# Mutating a minibinder against translation initiation factor IF-1

The target is translation initiation factor IF-1 from Mesangiospermae.

Target sequence: MTEKKNPREAKVTFEGLVTEALPNGMFRVRLENDTIILGYISGKIRSSSIRILMGDRVKIEVSRYDSSKGRIIYRLPHKDSKRTEDSKDTEDLKDTEDLKD

Starting binder: DYLDYFSDEDIEMFDFMLFLIMEGKEEDREKIKELARTLVKELGSERVVRMYFIYGARKDAKKFLNVFKEVLSPKDYKRFRRIFLKFAQ

Backbone model:
């Protein structure tokens, strides 16, 4: 009983907003279709030292092993936030320091 | 070269297995073992170990090794562990 592996070109992915960081290294993610899914960071994200925080927008793949879970594969840039370039890390919270400088 | 190449499907399976290991629920133990068997069957022990060092979380090495100790024969686990220790240094 042998099954050939097909390349799965059309992976099921969504954009979502991280609404909560959970204690077990998971994240609550609200997808674009308003579905809530539990996310865990992909090995590729983990190896890249990218931190995922509440408020981040992410690309997430629905798990083929458990459709209530998803693998966070990409942290999306902010689309319509201040265009001010802070030289600090992206670790600061949404911080609207005065623009007067 | 190909020893460090992993399809996204293989990485996805690994990521899910590792997540279950770290979550630590007893009800997932059999699924964890099945994923571990599949990974070794498809990739071989060396490539599974390489994937751990490239994509895994190093702080859970004992939990990771214990899974493979349970699913591999004693001979295969001895080889697996030897490879693991080589990369850990």
């Amino acid at each position: 009983m042998t099954e050939k592996k097909n390349p799965r070109e059309a992976k099921v992915t969504f954009e979502g907003l991280v609404t909560e960081a959970l204690p077990n290294g998971m994240f609550r993610v609200r997808l674009e279709n308003d579905t809530i899914i539990l996310g865990y960071i992909s090995g590729k994200i983990r190896s890249s030292s990218i931190r995922i925080l509440m408020g981040d927008r992410v690309k997430i793949e629905v798990s083929r092993y458990d459709s209530s879970k998803g693998r966070i594969i990409y942290r999306l840039p902010h689309k319509d936030s201040k265009r001010t370039e802070d030289s600090k890390d992206t670790e600061d919270l949404k911080d609207t320091e005065d623009l007067k400088d | 070269d190909y020893l460090d190449y992993f399809s996204d499907e293989d990485i996805e399976m690994f990521d899910f297995m590792l997540f279950l290991i770290m979550e630590g629920k007893e009800e997932d133990r059999e699924k964890i073992k099945e994923l571990a068997r599949t990974l070794v069957k498809e990739l071989g022990s060396e490539r599974v170990v390489r994937m751990y060092f490239i994509y895994g979380a190093r702080k859970d090495a004992k939990k990771f090794l214990n899974v493979f100790k349970e699913v591999l024969s004693p001979k295969d686990y001895k080889r697996f562990r030897r490879i693991f220790l080589k990369f850990a240094q």

All structures here are computer models, and every effect on binding is predicted from them rather than measured.

## Candidate 1: D8→E

The D8→E variant should bind about as well as the starting design, which remains the current lead. On binder helix 1, D8 forms salt bridges with target K11, K44 and R71, but sits near the like-charged target E61. Glutamate loses both the K11 bridge and the unfavorable neighbor, so the effects may cancel.

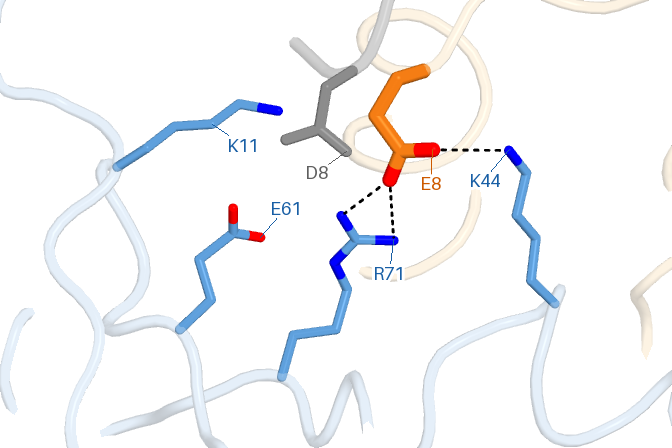
D8→E, with the old side chain in gray, the new one in orange, and target K11, K44, E61 and R71 in blue. The close-ups each come from a single predicted structure, whose polar contacts are dashed; a bond that most other predictions lack is treated as absent in the text.

## Candidate 2: F16→Q

F16→Q is a large predicted loss for binding. The helix 1 phenylalanine rests against target Y65 and D66, whereas the glutamine variant cannot be placed reliably. A flexible polar amide is probably a poor substitute for that broad aromatic surface.

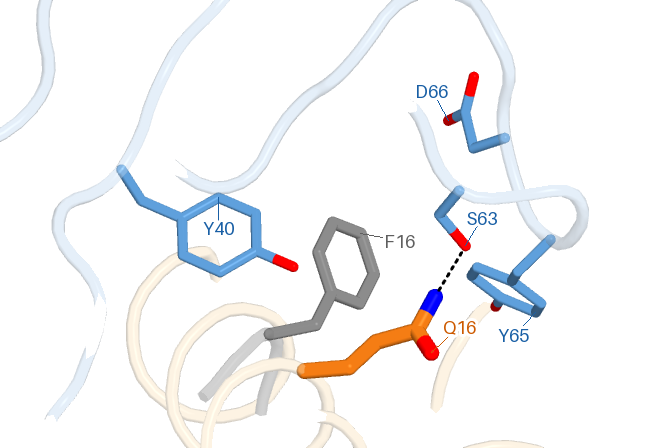
F16→Q beside target Y40, S63, Y65 and D66.

## Candidate 3: E12→Q

For this binder, E12→Q is expected to hinder binding severely. E12, on helix 1, lies against target R71 and near target E61. Neutralizing it might seem to relieve repulsion, yet no dependable complex emerges. The charge may be worth more among the nearby basic residues than it costs beside E61.

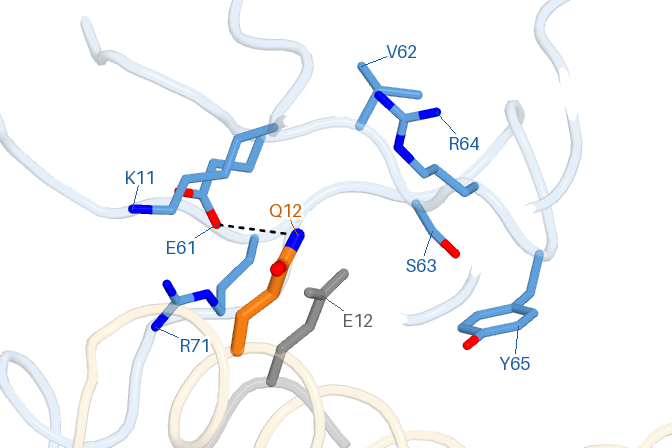
E12→Q among target K11, E61, R64, Y65 and R71.

## Candidate 4: Y55→N

With Y55→N, the modelled complex seems more loosely bound. The tyrosine on helix 3 covers target G43, K44 and S47, while its backbone hydrogen-bonds to target R46. Asparagine keeps only the backbone bond and the binder shifts, suggesting that the ring helps seat it.

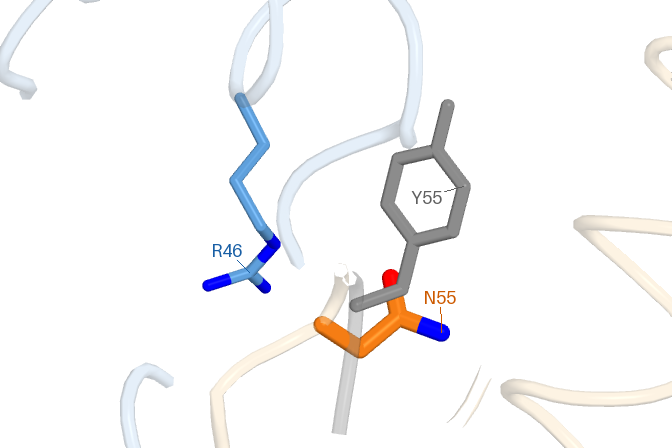
Y55→N near target R46, with the old binder laid onto the new pose.

## Candidate 5: K31→M

Benchmarked against the current lead, K31→M ranks far lower for predicted binding. K31, on helix 2, only grazes target Y65, yet the methionine variant has no trustworthy binding orientation. So slight a contact does not explain the loss.

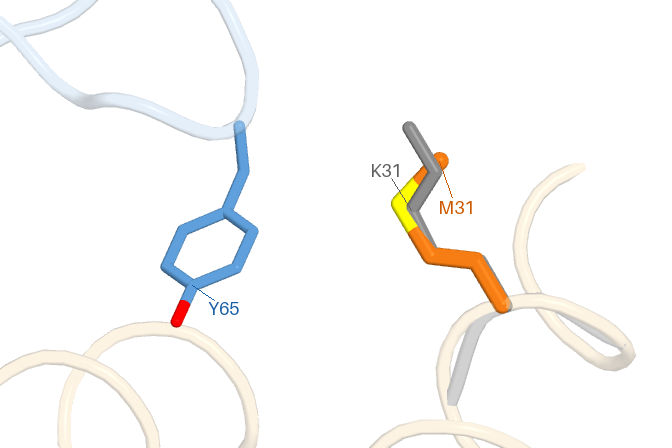
K31→M near target Y65, with the variant laid onto the earlier design's pose.

## Candidate 6: I11→V

The I11→V variant should bind about as tightly as the current lead, which stays. Isoleucine on helix 1 leans on target K44, while the shorter valine merely brushes target R71. The nonpolar contact with K44 apparently contributes little.

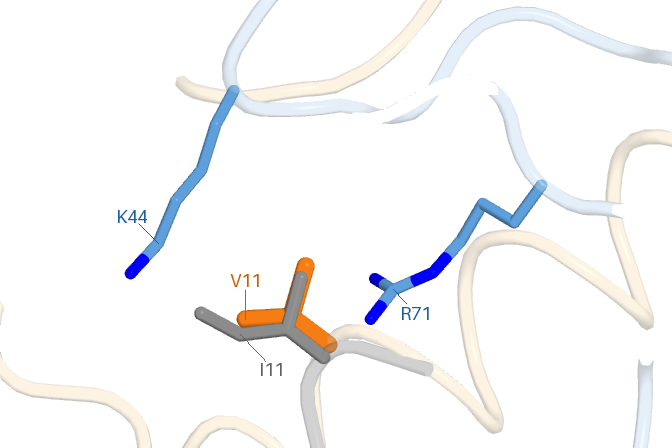
I11→V beside target K44 and R71.

## Candidate 7: E12→P

E12→P is a heavy loss for computed binding. Where glutamate lay against target R71, proline leaves the docking uncertain. It removes the negative charge, as glutamine did, and may also distort helix 1 because it cannot donate a backbone hydrogen bond.

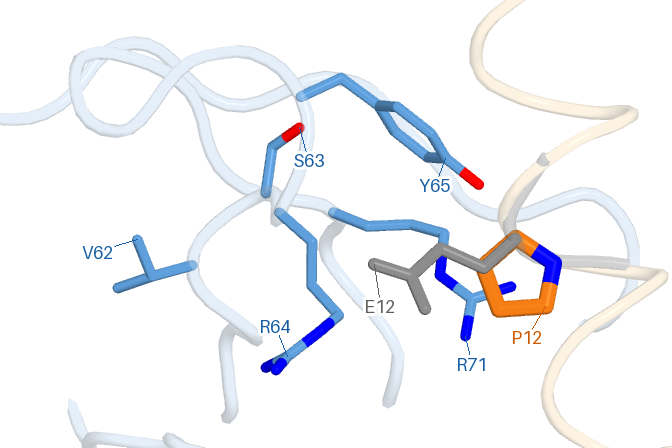
E12→P near target R64, Y65 and R71, with the variant laid onto the earlier design's pose.

## Candidate 8: L18→Q

For this binder, L18→Q is predicted to help binding, and the variant becomes the current lead. Either side chain at this helix 1 position only skims target R46, but binder E12 now also packs against target R64. A polar residue may suit this edge of the interface, though the benefit could be indirect.

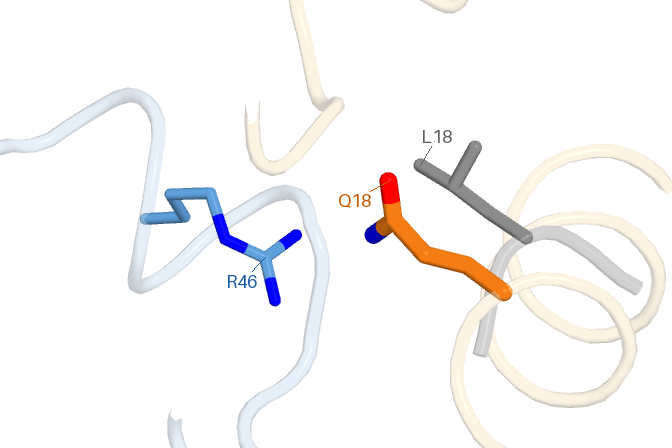
L18→Q beside target R46.

## Candidate 9: G56→Q

With G56→Q, the complex seems far more loosely bound in the prediction. This binder loop glycine makes glancing contact with target R46, and the glutamine variant finds no convincing placement. Glycine can adopt backbone angles that other residues resist, which may matter right after binder Y55.

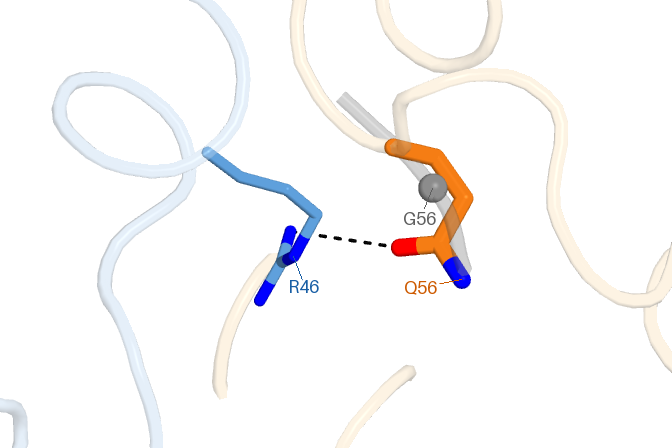
G56→Q beside target R46.

## Candidate 10: I11→E

Compared with the current lead, I11→E ranks higher for predicted binding and is carried forward with L18→Q. Nonpolar packing against target K44 gives way to a salt bridge with the same lysine. Since valine made little difference here, the gain probably comes from complementary charge.

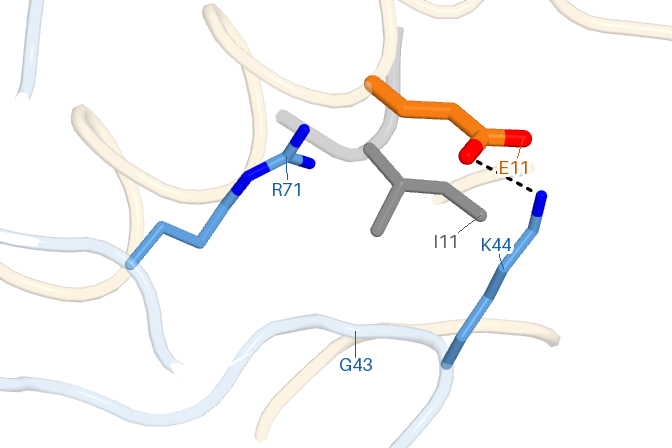
I11→E near target G43, K44 and R71.

## Candidate 11: G56→Q

Made on the L18→Q/I11→E background, the G56→Q variant should bind far less tightly than the current lead. Like glycine, glutamine scarcely reaches target R46. Meanwhile, binder Y55 loses its backbone hydrogen bond to target R46 and its packing against target S47, suggesting that the loop mutation unsettles its neighbor.

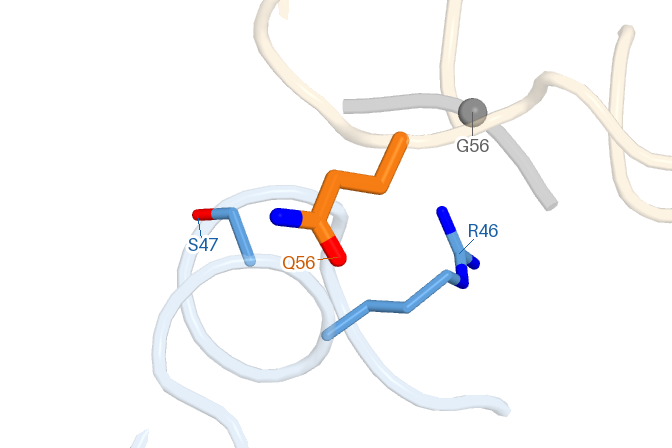
G56→Q near target R46 and S47.

## Candidate 12: D15→G

D15→G is a major predicted loss for binding. The helix 1 aspartate fits against target S42 and R71, hydrogen-bonds to the backbone of target G43 and forms a salt bridge with R71. The glycine variant yields no reliable complex, plausibly because it lacks the side chain for those interactions and also favors helices less.

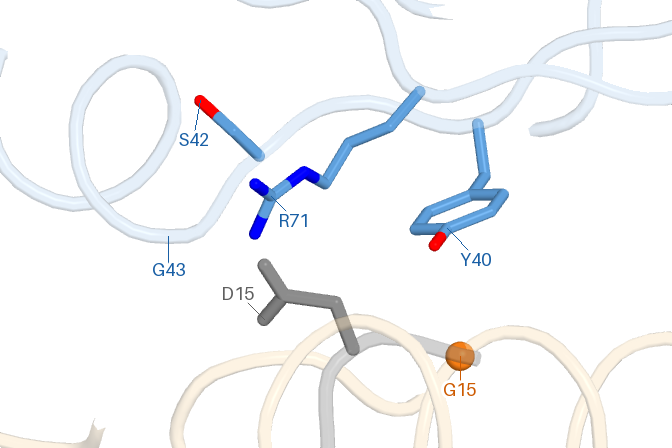
D15→G among target Y40, S42, G43 and R71.

## Candidate 13: G56→W

For this binder, G56→W is expected to hinder binding. Tryptophan replaces glycine's faint contact with packing against target G43 and R46, and binder K59 also settles against R46. However, binder E12 loses the salt bridge it makes with target R64 in the current lead. The added surface may only partly repay the cost of replacing glycine.

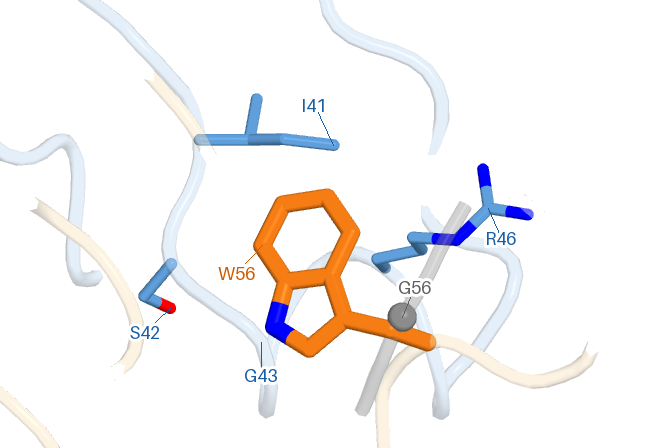
G56→W beside target I41, S42, G43 and R46.

## Candidate 14: E9→D

With E9→D, the modelled complex seems about as tightly bound, so the current lead stands. E9, on helix 1, hardly meets target R64 and Y65. Aspartate forms salt bridges with target K11 and R64, and adds packing and a backbone hydrogen bond to R64. The contacts do not explain why this brings no gain.

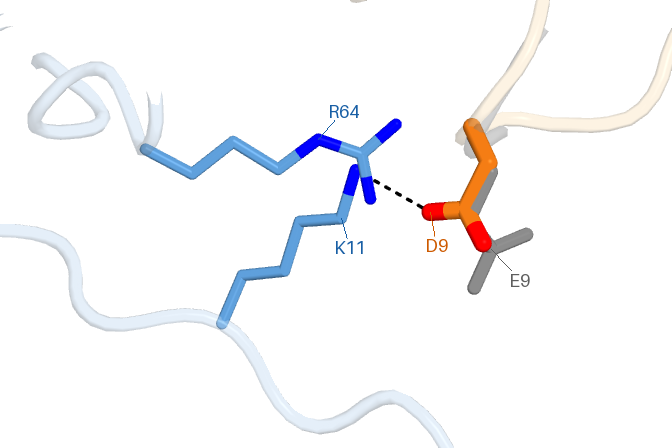
E9→D near target K11 and R64.

## Candidate 15: D15→E

Set against the current lead, D15→E ranks far lower for predicted binding. Glutamate retains the charge, but the binder's position becomes uncertain. Together with the glycine result, this suggests that engaging both target R71 and the target G43 backbone takes a carboxylate with aspartate's reach.

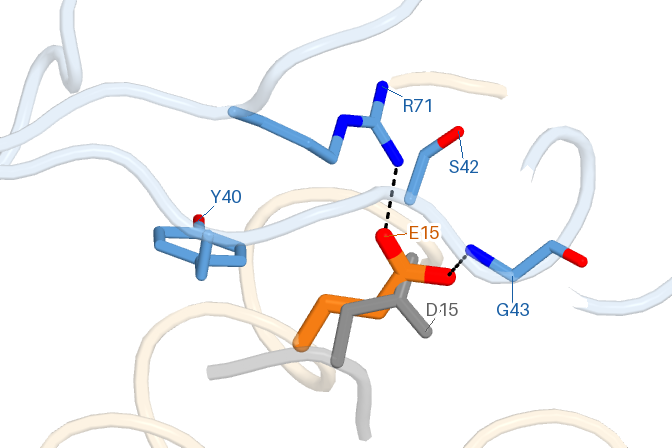
D15→E among target Y40, S42, G43 and R71.

## Candidate 16: M22→Q

The M22→Q variant should bind about as well as the current lead and is not carried forward. Both side chains, on helix 1, make only marginal contact with target N24 and R46, so the change in polarity probably has little to act on.

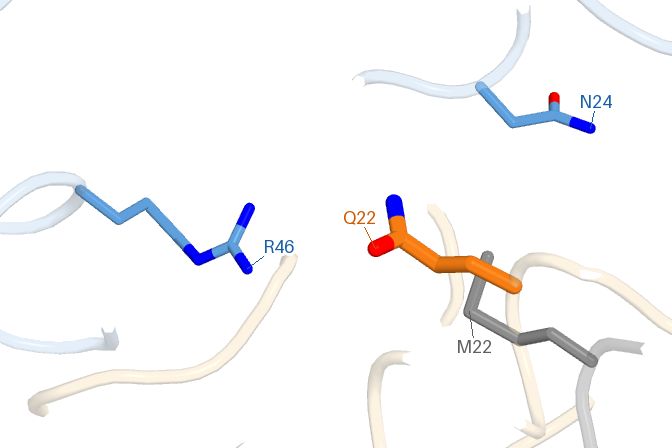
M22→Q beside target N24 and R46.

## Candidate 17: F19→A

F19→A is a predicted gain for binding and joins the current lead. The helix 1 phenylalanine contacts target M26, Y40 and K69. Alanine keeps only the Y40 contact, but binder E23 gains a salt bridge with target K69. Removing the bulky ring may give those charges room to pair.

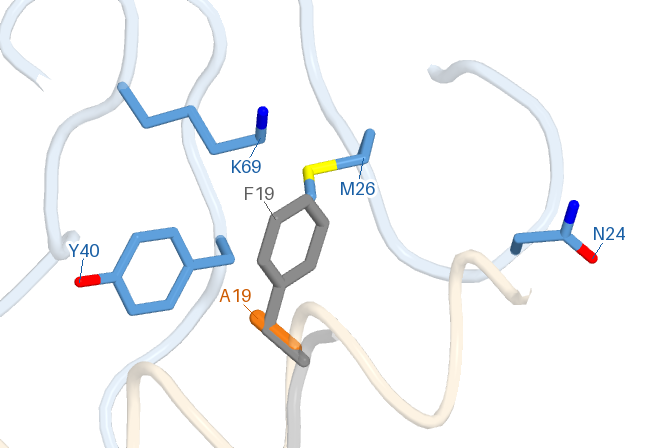
F19→A among target N24, M26, Y40 and K69.

## Candidate 18: E9→D

With F19→A in place, E9→D is roughly binding-neutral in the prediction and is not kept. Aspartate again trades faint contacts with target R64 and Y65 for salt bridges to target K11 and R64. Such pairs may add little when the charges are already well satisfied by water.

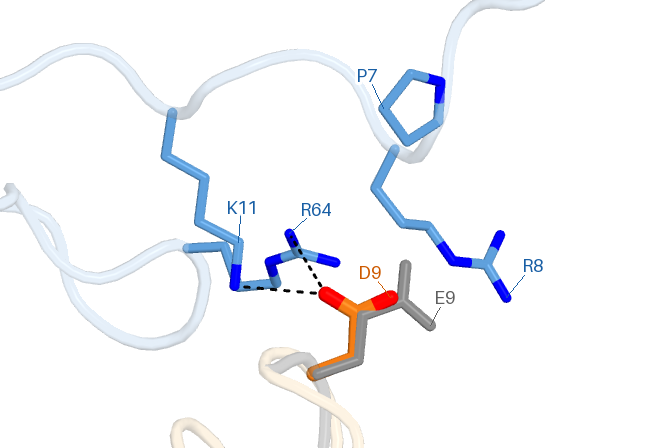
E9→D near target P7, R8, K11 and R64.

## The final design

The best design overall is I11→E/L18→Q/F19→A. It ranks far above the start for predicted binding, and its interface is modelled with confidence.

Final sequence: DYLDYFSDEDEEMFDFMQALIMEGKEEDREKIKELARTLVKELGSERVVRMYFIYGARKDAKKFLNVFKEVLSPKDYKRFRRIFLKFAQ

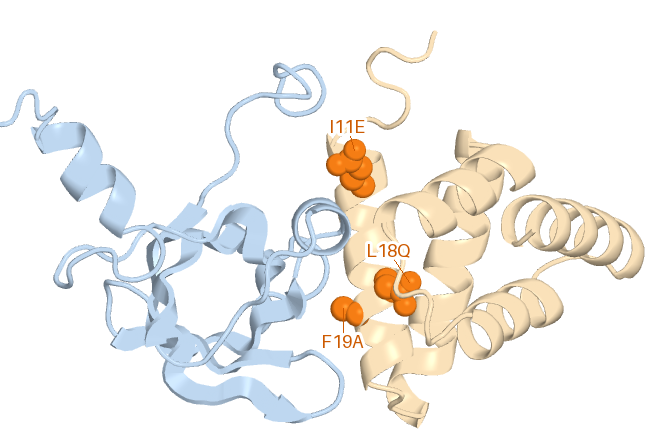
The whole final complex, with the target in pale blue, the binder in pale orange and the side chains that differ from the start as orange spheres.

## What this target wants from a binder

The predictions favor an acidic face on binder helix 1, matched to the target's lysines and arginines. Keep aspartate at binder position 15 for target R71 and the G43 backbone, and glutamate at position 12 for target K11, R64 and R71. Glutamate also suits binder position 11, opposite target K44, while position 8 accepts either acid. Extra salt bridges do not always pay, as position 9 shows.

They also favor aromatic rings at binder F16, against target Y40, S63, Y65 and D66, and at binder Y55, over target G43, K44 and S47. Binder M13 and L35 add packing on target Y65, though neither is tested here. At binder position 19, a small alanine is preferred to a ring, possibly because it lets binder E23 reach target K69. At position 18, glutamine is preferred to leucine.

On the binder, the models argue against removing or lengthening the D15 side chain, putting glutamine or proline at position 12, and swapping F16 or Y55 for a polar amide. They also favor leaving G56 and K31 alone, even though both make very little direct contact with the target.